# Minibinder replacements against a Promicromonospora WXG100 protein

The target was a WXG100 family type VII secretion target from Promicromonospora.

Target sequence: MPSATLSPEEFRVQLGQLRAAIGAVRREHATITAAMGQVETEFARAKEAWSTPAALTYEDVQKWFEHAAHELEELLAEMTRRMQHSYEVYRDVEERNSRNLSPQHNQQNGR

Starting binder: DAEPYALIVAVLRFIAKLLKEIKSVVKKAADDDDDDDDDDDDDDDDDEDDFFRLIFAAIKFPFEFKLLRDLFWGILA

All structures were computed, and effects on binding were judged from those models rather than measured.

## Mutant 1

Tyrosine in place of the binder's Phe72 left predicted affinity about the same. The ring still lay against target Met79 and Arg82, and a new hydrogen bond to Arg82 brought no evident benefit. The starting design remained the template.

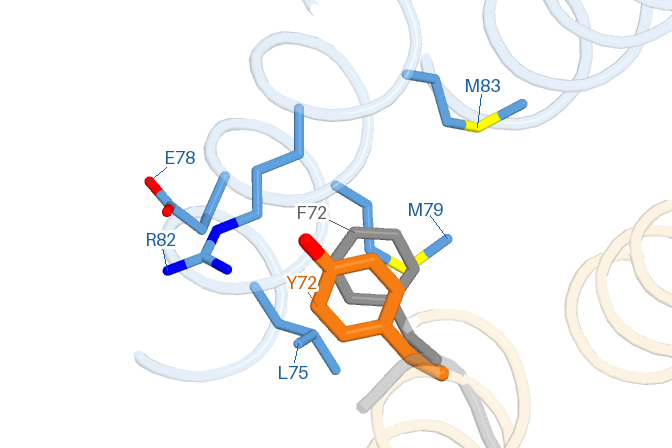
Tyrosine (orange) in place of Phe72 (gray), with target Leu75, Met79, Arg82 and Met83 in blue. Throughout, dashed lines are the polar contacts of just the one model drawn; the text goes by what most predictions agree on, which may be fewer bonds.

## Mutant 2

With tyrosine in place of Phe51, predicted binding was essentially unchanged. The side chain kept target Thr57 but lost Tyr58, and its hydroxyl found no hydrogen-bond partner on the target. The replacement was not kept.

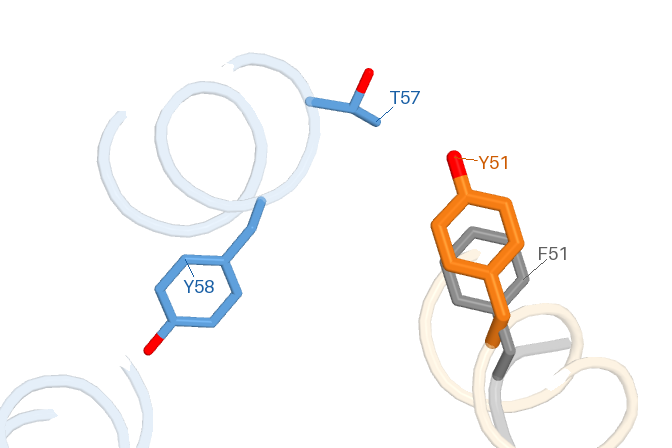
Tyrosine in place of Phe51, with target Thr57 and Tyr58.

## Mutant 3

Isoleucine in place of Ala29 and valine in place of Phe65 gave a better predicted binder. Position 29 traded target Tyr58 for Trp50, a loop residue whose broad ring suits a larger hydrophobic partner. The smaller Val65 kept target Leu72 while giving up Glu71 and Leu75, and binder Ile8 gained target Met79. Neither replacement could be credited alone, and both entered the template.

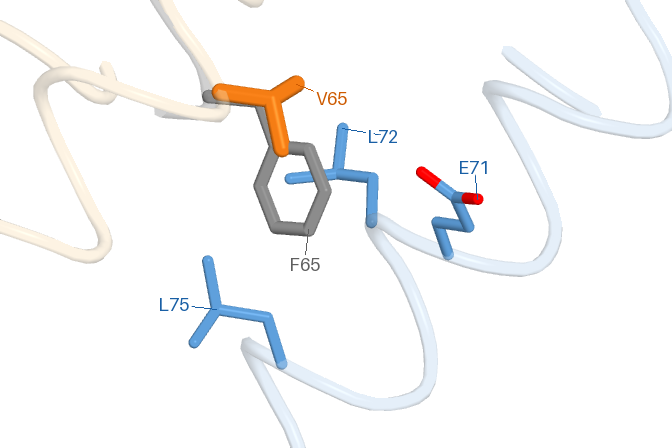
Valine in place of Phe65, with target Glu71, Leu72 and Leu75.

## Mutant 4

Methionine in place of Leu19 and tryptophan in place of Ala30 were predicted to weaken binding greatly. No reliable complex emerged. Leu19 had filled a hydrophobic patch of target Ile32, Ala35, Met36 and Phe65, while Ala30 had sat against target Arg45 and Ala46. Either a looser fit at 19 or crowding at 30 could have been responsible. The template stood.

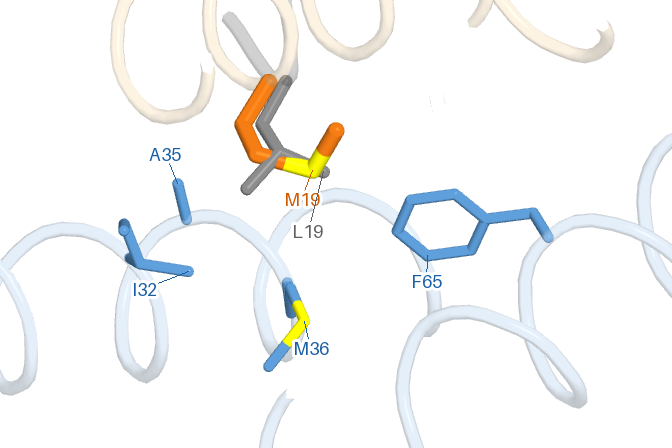
Methionine in place of Leu19, with target Ile32, Ala35, Met36 and Phe65.

## Mutant 5

Predicted affinity was higher with leucine in place of Val26. Both residues touched target Glu42 and Phe43, so the longer leucine probably filled that space more fully. Binder Ile29 also gained target Ala46, and binder Arg69 exchanged packing on target Leu75 for a salt bridge with Glu71. Leu26 joined the template.

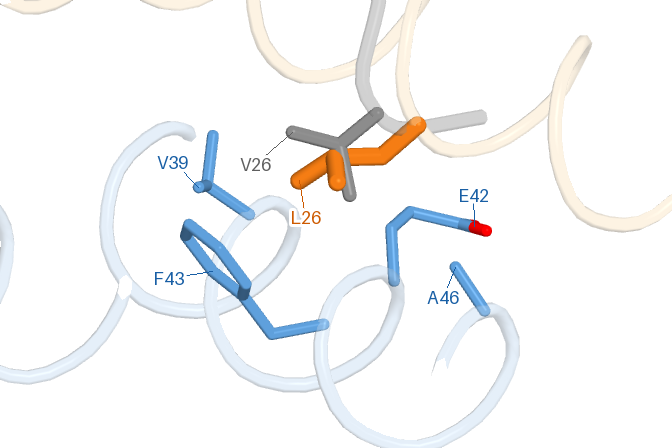
Leucine in place of Val26, with target Val39, Glu42, Phe43 and Ala46.

## Mutant 6

Glutamine in place of both Ala10 and Phe51 was predicted to strengthen binding. Position 10 had no lasting contact with the target before or after. Phe51 had by now settled against target Trp50, Thr52 and Ala54; Gln51 kept Trp50 and hydrogen-bonded to Thr52. An amide plausibly suited the exposed polar groups of this loop, although its effect was not isolated. Both replacements were carried forward.

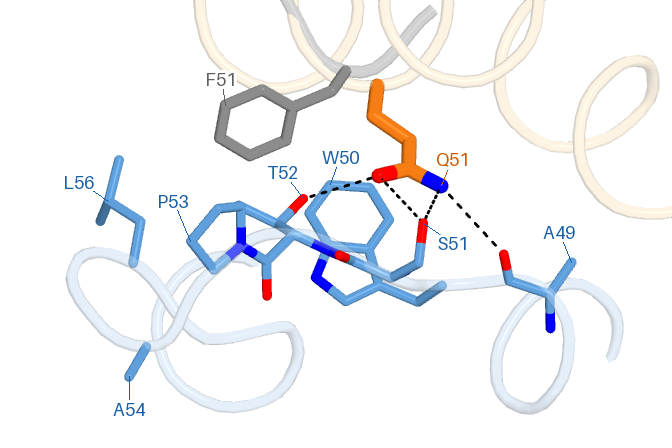
Glutamine in place of Phe51, with target Trp50, Ser51, Thr52 and Ala54.

## Mutant 7

Threonine in place of Ile55, valine in place of Ala58 and tryptophan in place of Phe72 made a better predicted binder. Position 55 stayed at the fringe of the interface. Ala58 had only grazed target Val61, whereas Val58 packed against Val61 and Phe65. Trp72 kept target Leu75, Met79 and Arg82 and traded Glu78 for Met83. Added hydrophobic packing may have explained the gain, and all three entered the template.

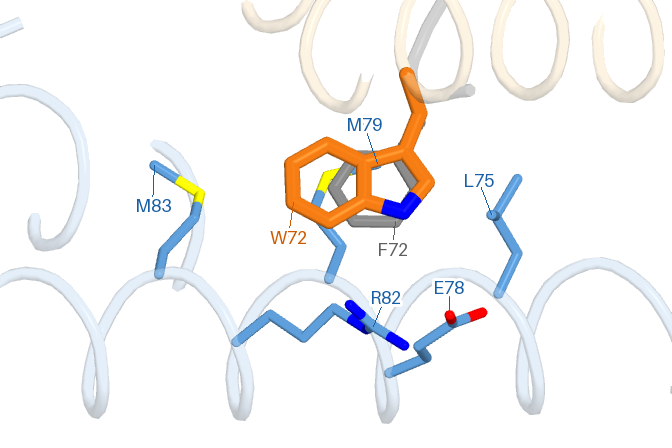
Tryptophan in place of Phe72, with target Leu75, Glu78, Met79, Arg82 and Met83.

## Mutant 8

Lysine in place of Ala30 and tyrosine in place of Trp72 lowered predicted affinity. Ala30 had rested on target Arg45 and Ala46, but the lysine only brushed Arg45 and Ala49. The smaller ring at 72 lost target Met83. New contacts from binder Leu26 and Leu54 evidently did not compensate, and the template was retained.

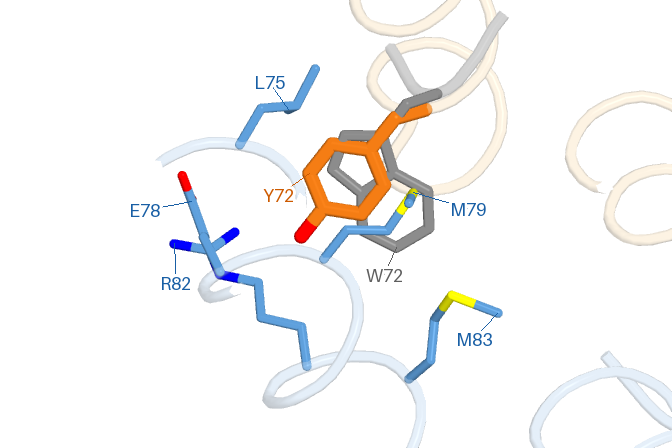
Tyrosine in place of Trp72, with target Leu75, Met79, Arg82 and Met83.

## Mutant 9

Lysine in place of Leu12, alanine in place of Lys23 and leucine in place of Ile75 gave a far poorer predicted binder. Lys12 kept the leucine's partners, target Val25, Glu28 and Ile32, and hydrogen-bonded to the Val25 backbone, but it brought a charge into a largely hydrophobic site, a likely penalty. Ala23 touched target Gln38 and Val39 but lost the hydrogen bond to Gln38. Binder position 75 stayed off the interface. None was kept.

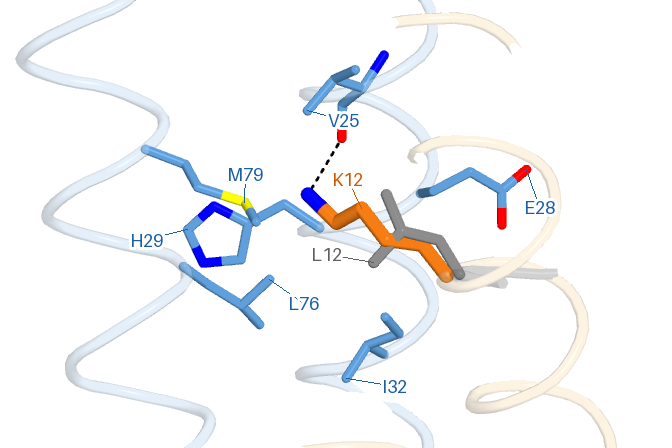
Lysine in place of Leu12, with target Val25, Glu28 and Ile32.

## Mutant 10

On its own, tyrosine in place of Trp72 was predicted to weaken binding. The ring lost target Met83 and picked up Glu78, much as phenylalanine had sat. Farther away, binder Gln51 lost target Thr52 and binder Ile59 lost target Trp64. Tryptophan's larger ring probably covered the methionine-rich surface better, and it stayed in the template.

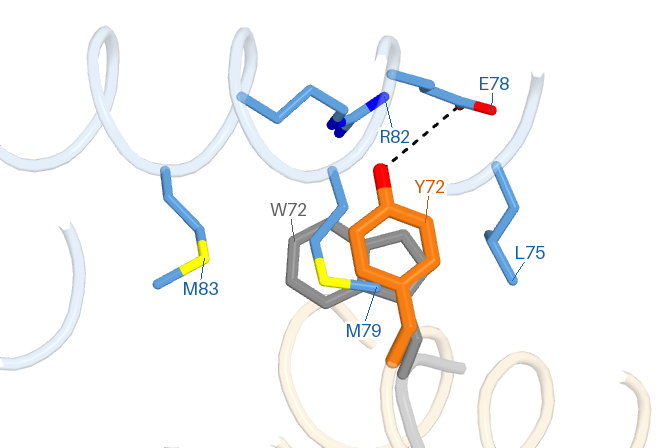
Tyrosine in place of Trp72, with target Leu75, Glu78, Met79 and Met83.

## Mutant 11

Predicted affinity was lower with lysine in place of Leu12 and leucine in place of Ala16. Lys12 left target Val25, forming a salt bridge with Glu28 and a hydrogen bond to His29. Leu16 packed on target Thr31 and Ile32, which alanine had barely reached. Binder Tyr5, however, lost target Leu18, Ala21 and Met83, suggesting that the start of the first helix had shifted. The template was unchanged.

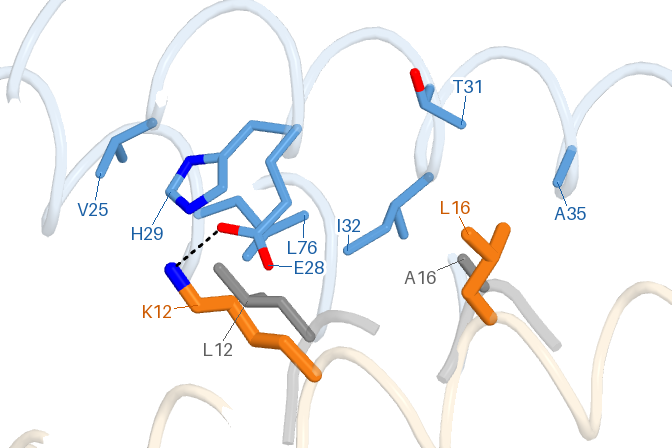
Lysine in place of Leu12 and leucine in place of Ala16, with target Val25, Glu28, His29, Thr31 and Ile32.

## Mutant 12

Lysine in place of Leu12, alone, was predicted to weaken binding severely. The mutant had no dependable bound position, so its contacts could not be read. This isolated the cost of the replacement, presumably that of putting a charge where leucine had packed between target Val25 and Ile32. Leu12 was retained.

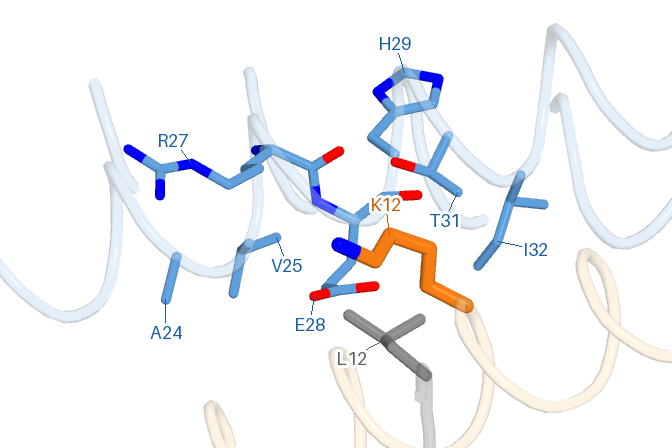
Lysine in place of Leu12, overlaid on the template's pose, with target Val25, Glu28 and Ile32.

## Mutant 13

Combining lysine in place of Leu12 with tyrosine in place of Trp72 produced a much poorer predicted binder. Again no trustworthy complex was obtained. Each replacement had been unfavorable alone, and together they removed the leucine from target Val25 and Ile32 and the tryptophan from target Met79 and Met83. Neither was adopted.

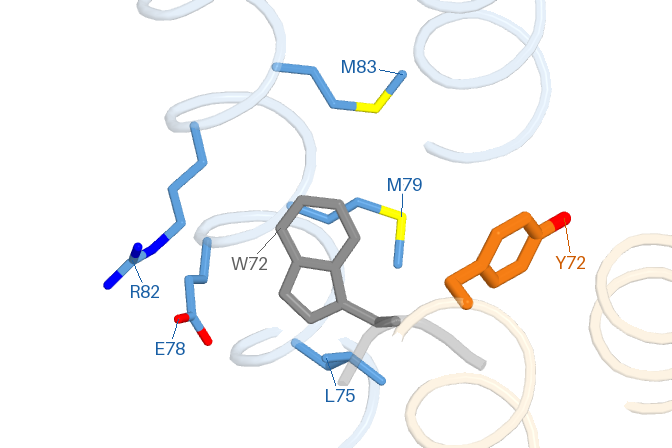
Tyrosine in place of Trp72, overlaid on the template's pose, with target Leu75, Met79, Arg82 and Met83.

## Mutant 14

Leucine in place of Pro4, alanine in place of Lys23 and isoleucine in place of Leu76 made little difference to predicted affinity. Position 4 stayed clear of the target, and position 76 lost a faint contact with target Arg82. Ala23 packed on target Gln38 and Val39 without the lysine's hydrogen bond, which therefore looked dispensable. The template stood.

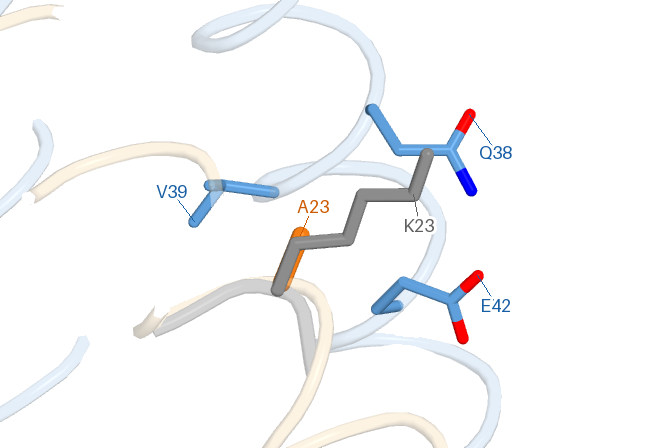
Alanine in place of Lys23, with target Gln38, Val39 and Glu42.

## Mutant 15

Predicted binding held about level with lysine in place of Ala30, alanine in place of Asp33 and isoleucine in place of Leu76. Lys30 kept target Arg45 and Ala46, Ala33 kept Ala49, and Ile76 still skimmed Arg82. The tolerance of lysine here suggested that the loss in mutant 8 came mainly from Tyr72. Nothing was carried forward.

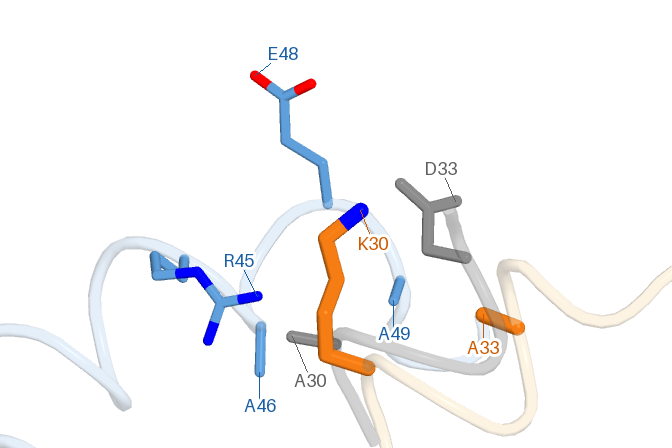
Lysine in place of Ala30 and alanine in place of Asp33, with target Arg45, Ala46 and Ala49.

## Mutant 16

With glutamine in place of Leu7, lysine in place of Leu12 and tyrosine in place of Trp72, predicted affinity was far lower. Position 7 made no stable target contact in either form. Lys12 lost target Val25, lying against Glu28, Ile32 and Leu76, while Tyr72 lost target Arg82 and Met83. The known costs at 12 and 72 probably sufficed to explain the drop, and the template was kept.

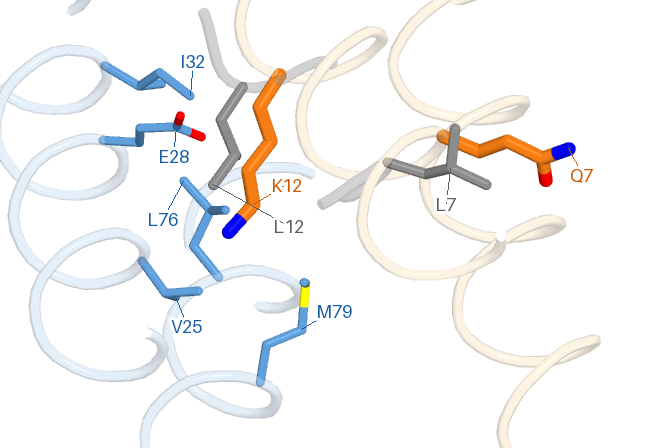
Lysine in place of Leu12 and glutamine in place of Leu7, with target Val25, Glu28, Ile32 and Leu76.

## Mutant 17

Leucine in place of Lys60 and isoleucine in place of Leu76 gave a comparable predicted binder. Position 60 remained out of contact, and Ile76 sat more firmly on target Arg82. As in mutants 14 and 15, binder Gln51 lost target Thr52 and binder Ile29 lost target Ala49 without evident cost. The template did not change.

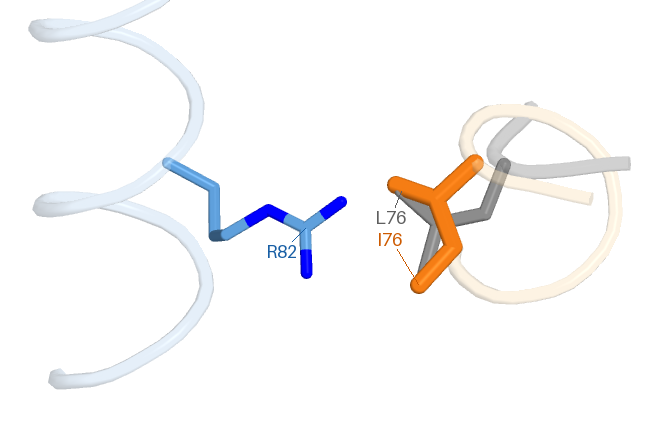
Isoleucine in place of Leu76, with target Arg82.

## The best design

Mutant 7 was the best overall and a far better predicted binder than the start, with a confidently modelled interface. It carried Gln10, Leu26, Ile29, Gln51, Thr55, Val58, Val65 and Trp72.

Final binder: DAEPYALIVQVLRFIAKLLKEIKSVLKKIADDDDDDDDDDDDDDDDDEDDQFRLTFAVIKFPFEVKLLRDLWWGILA

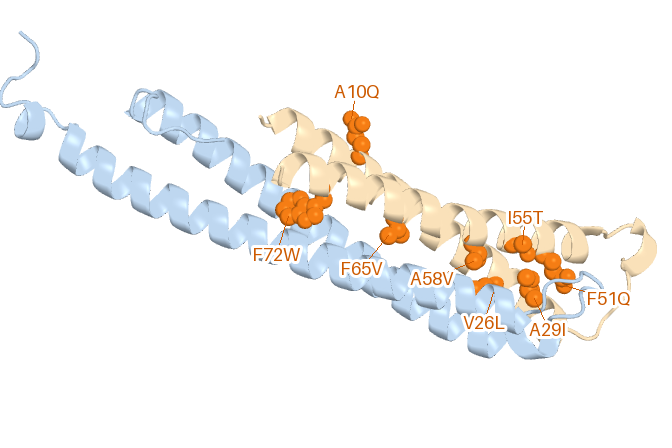
The final complex, with the target pale blue, the binder pale orange and the side chains that differ from the start as orange spheres.

## What the target wanted

The predictions favored two binder helices laying hydrophobic side chains along the target's helices. Single replacements gave the clearest preferences: leucine over lysine at 12, against target Val25 and Ile32; leucine over valine at 26, against target Phe43; and tryptophan over tyrosine at 72, against target Met79 and Met83.

Replacements made in groups supported isoleucine at 29 and glutamine at 51, both by target Trp50, valine at 58 by target Val61, and valine at 65 by target Leu72. Binder Tyr5, Ile15, Leu19, Ile22, Phe61 and Leu68 completed the hydrophobic face, edged by salt bridges from binder Arg13 to target Glu28 and binder Asp31 to target Arg45. None of these was tested alone.

The models argued against lysine at 12, even when it found polar partners, against shrinking Trp72 to tyrosine, and against pairing Met19 with Trp30. Replacements at binder positions 4, 23, 33, 60 and 76 were tolerated without gain. Overall, the predictions favored well-fitted hydrophobic packing more consistently than added hydrogen bonds.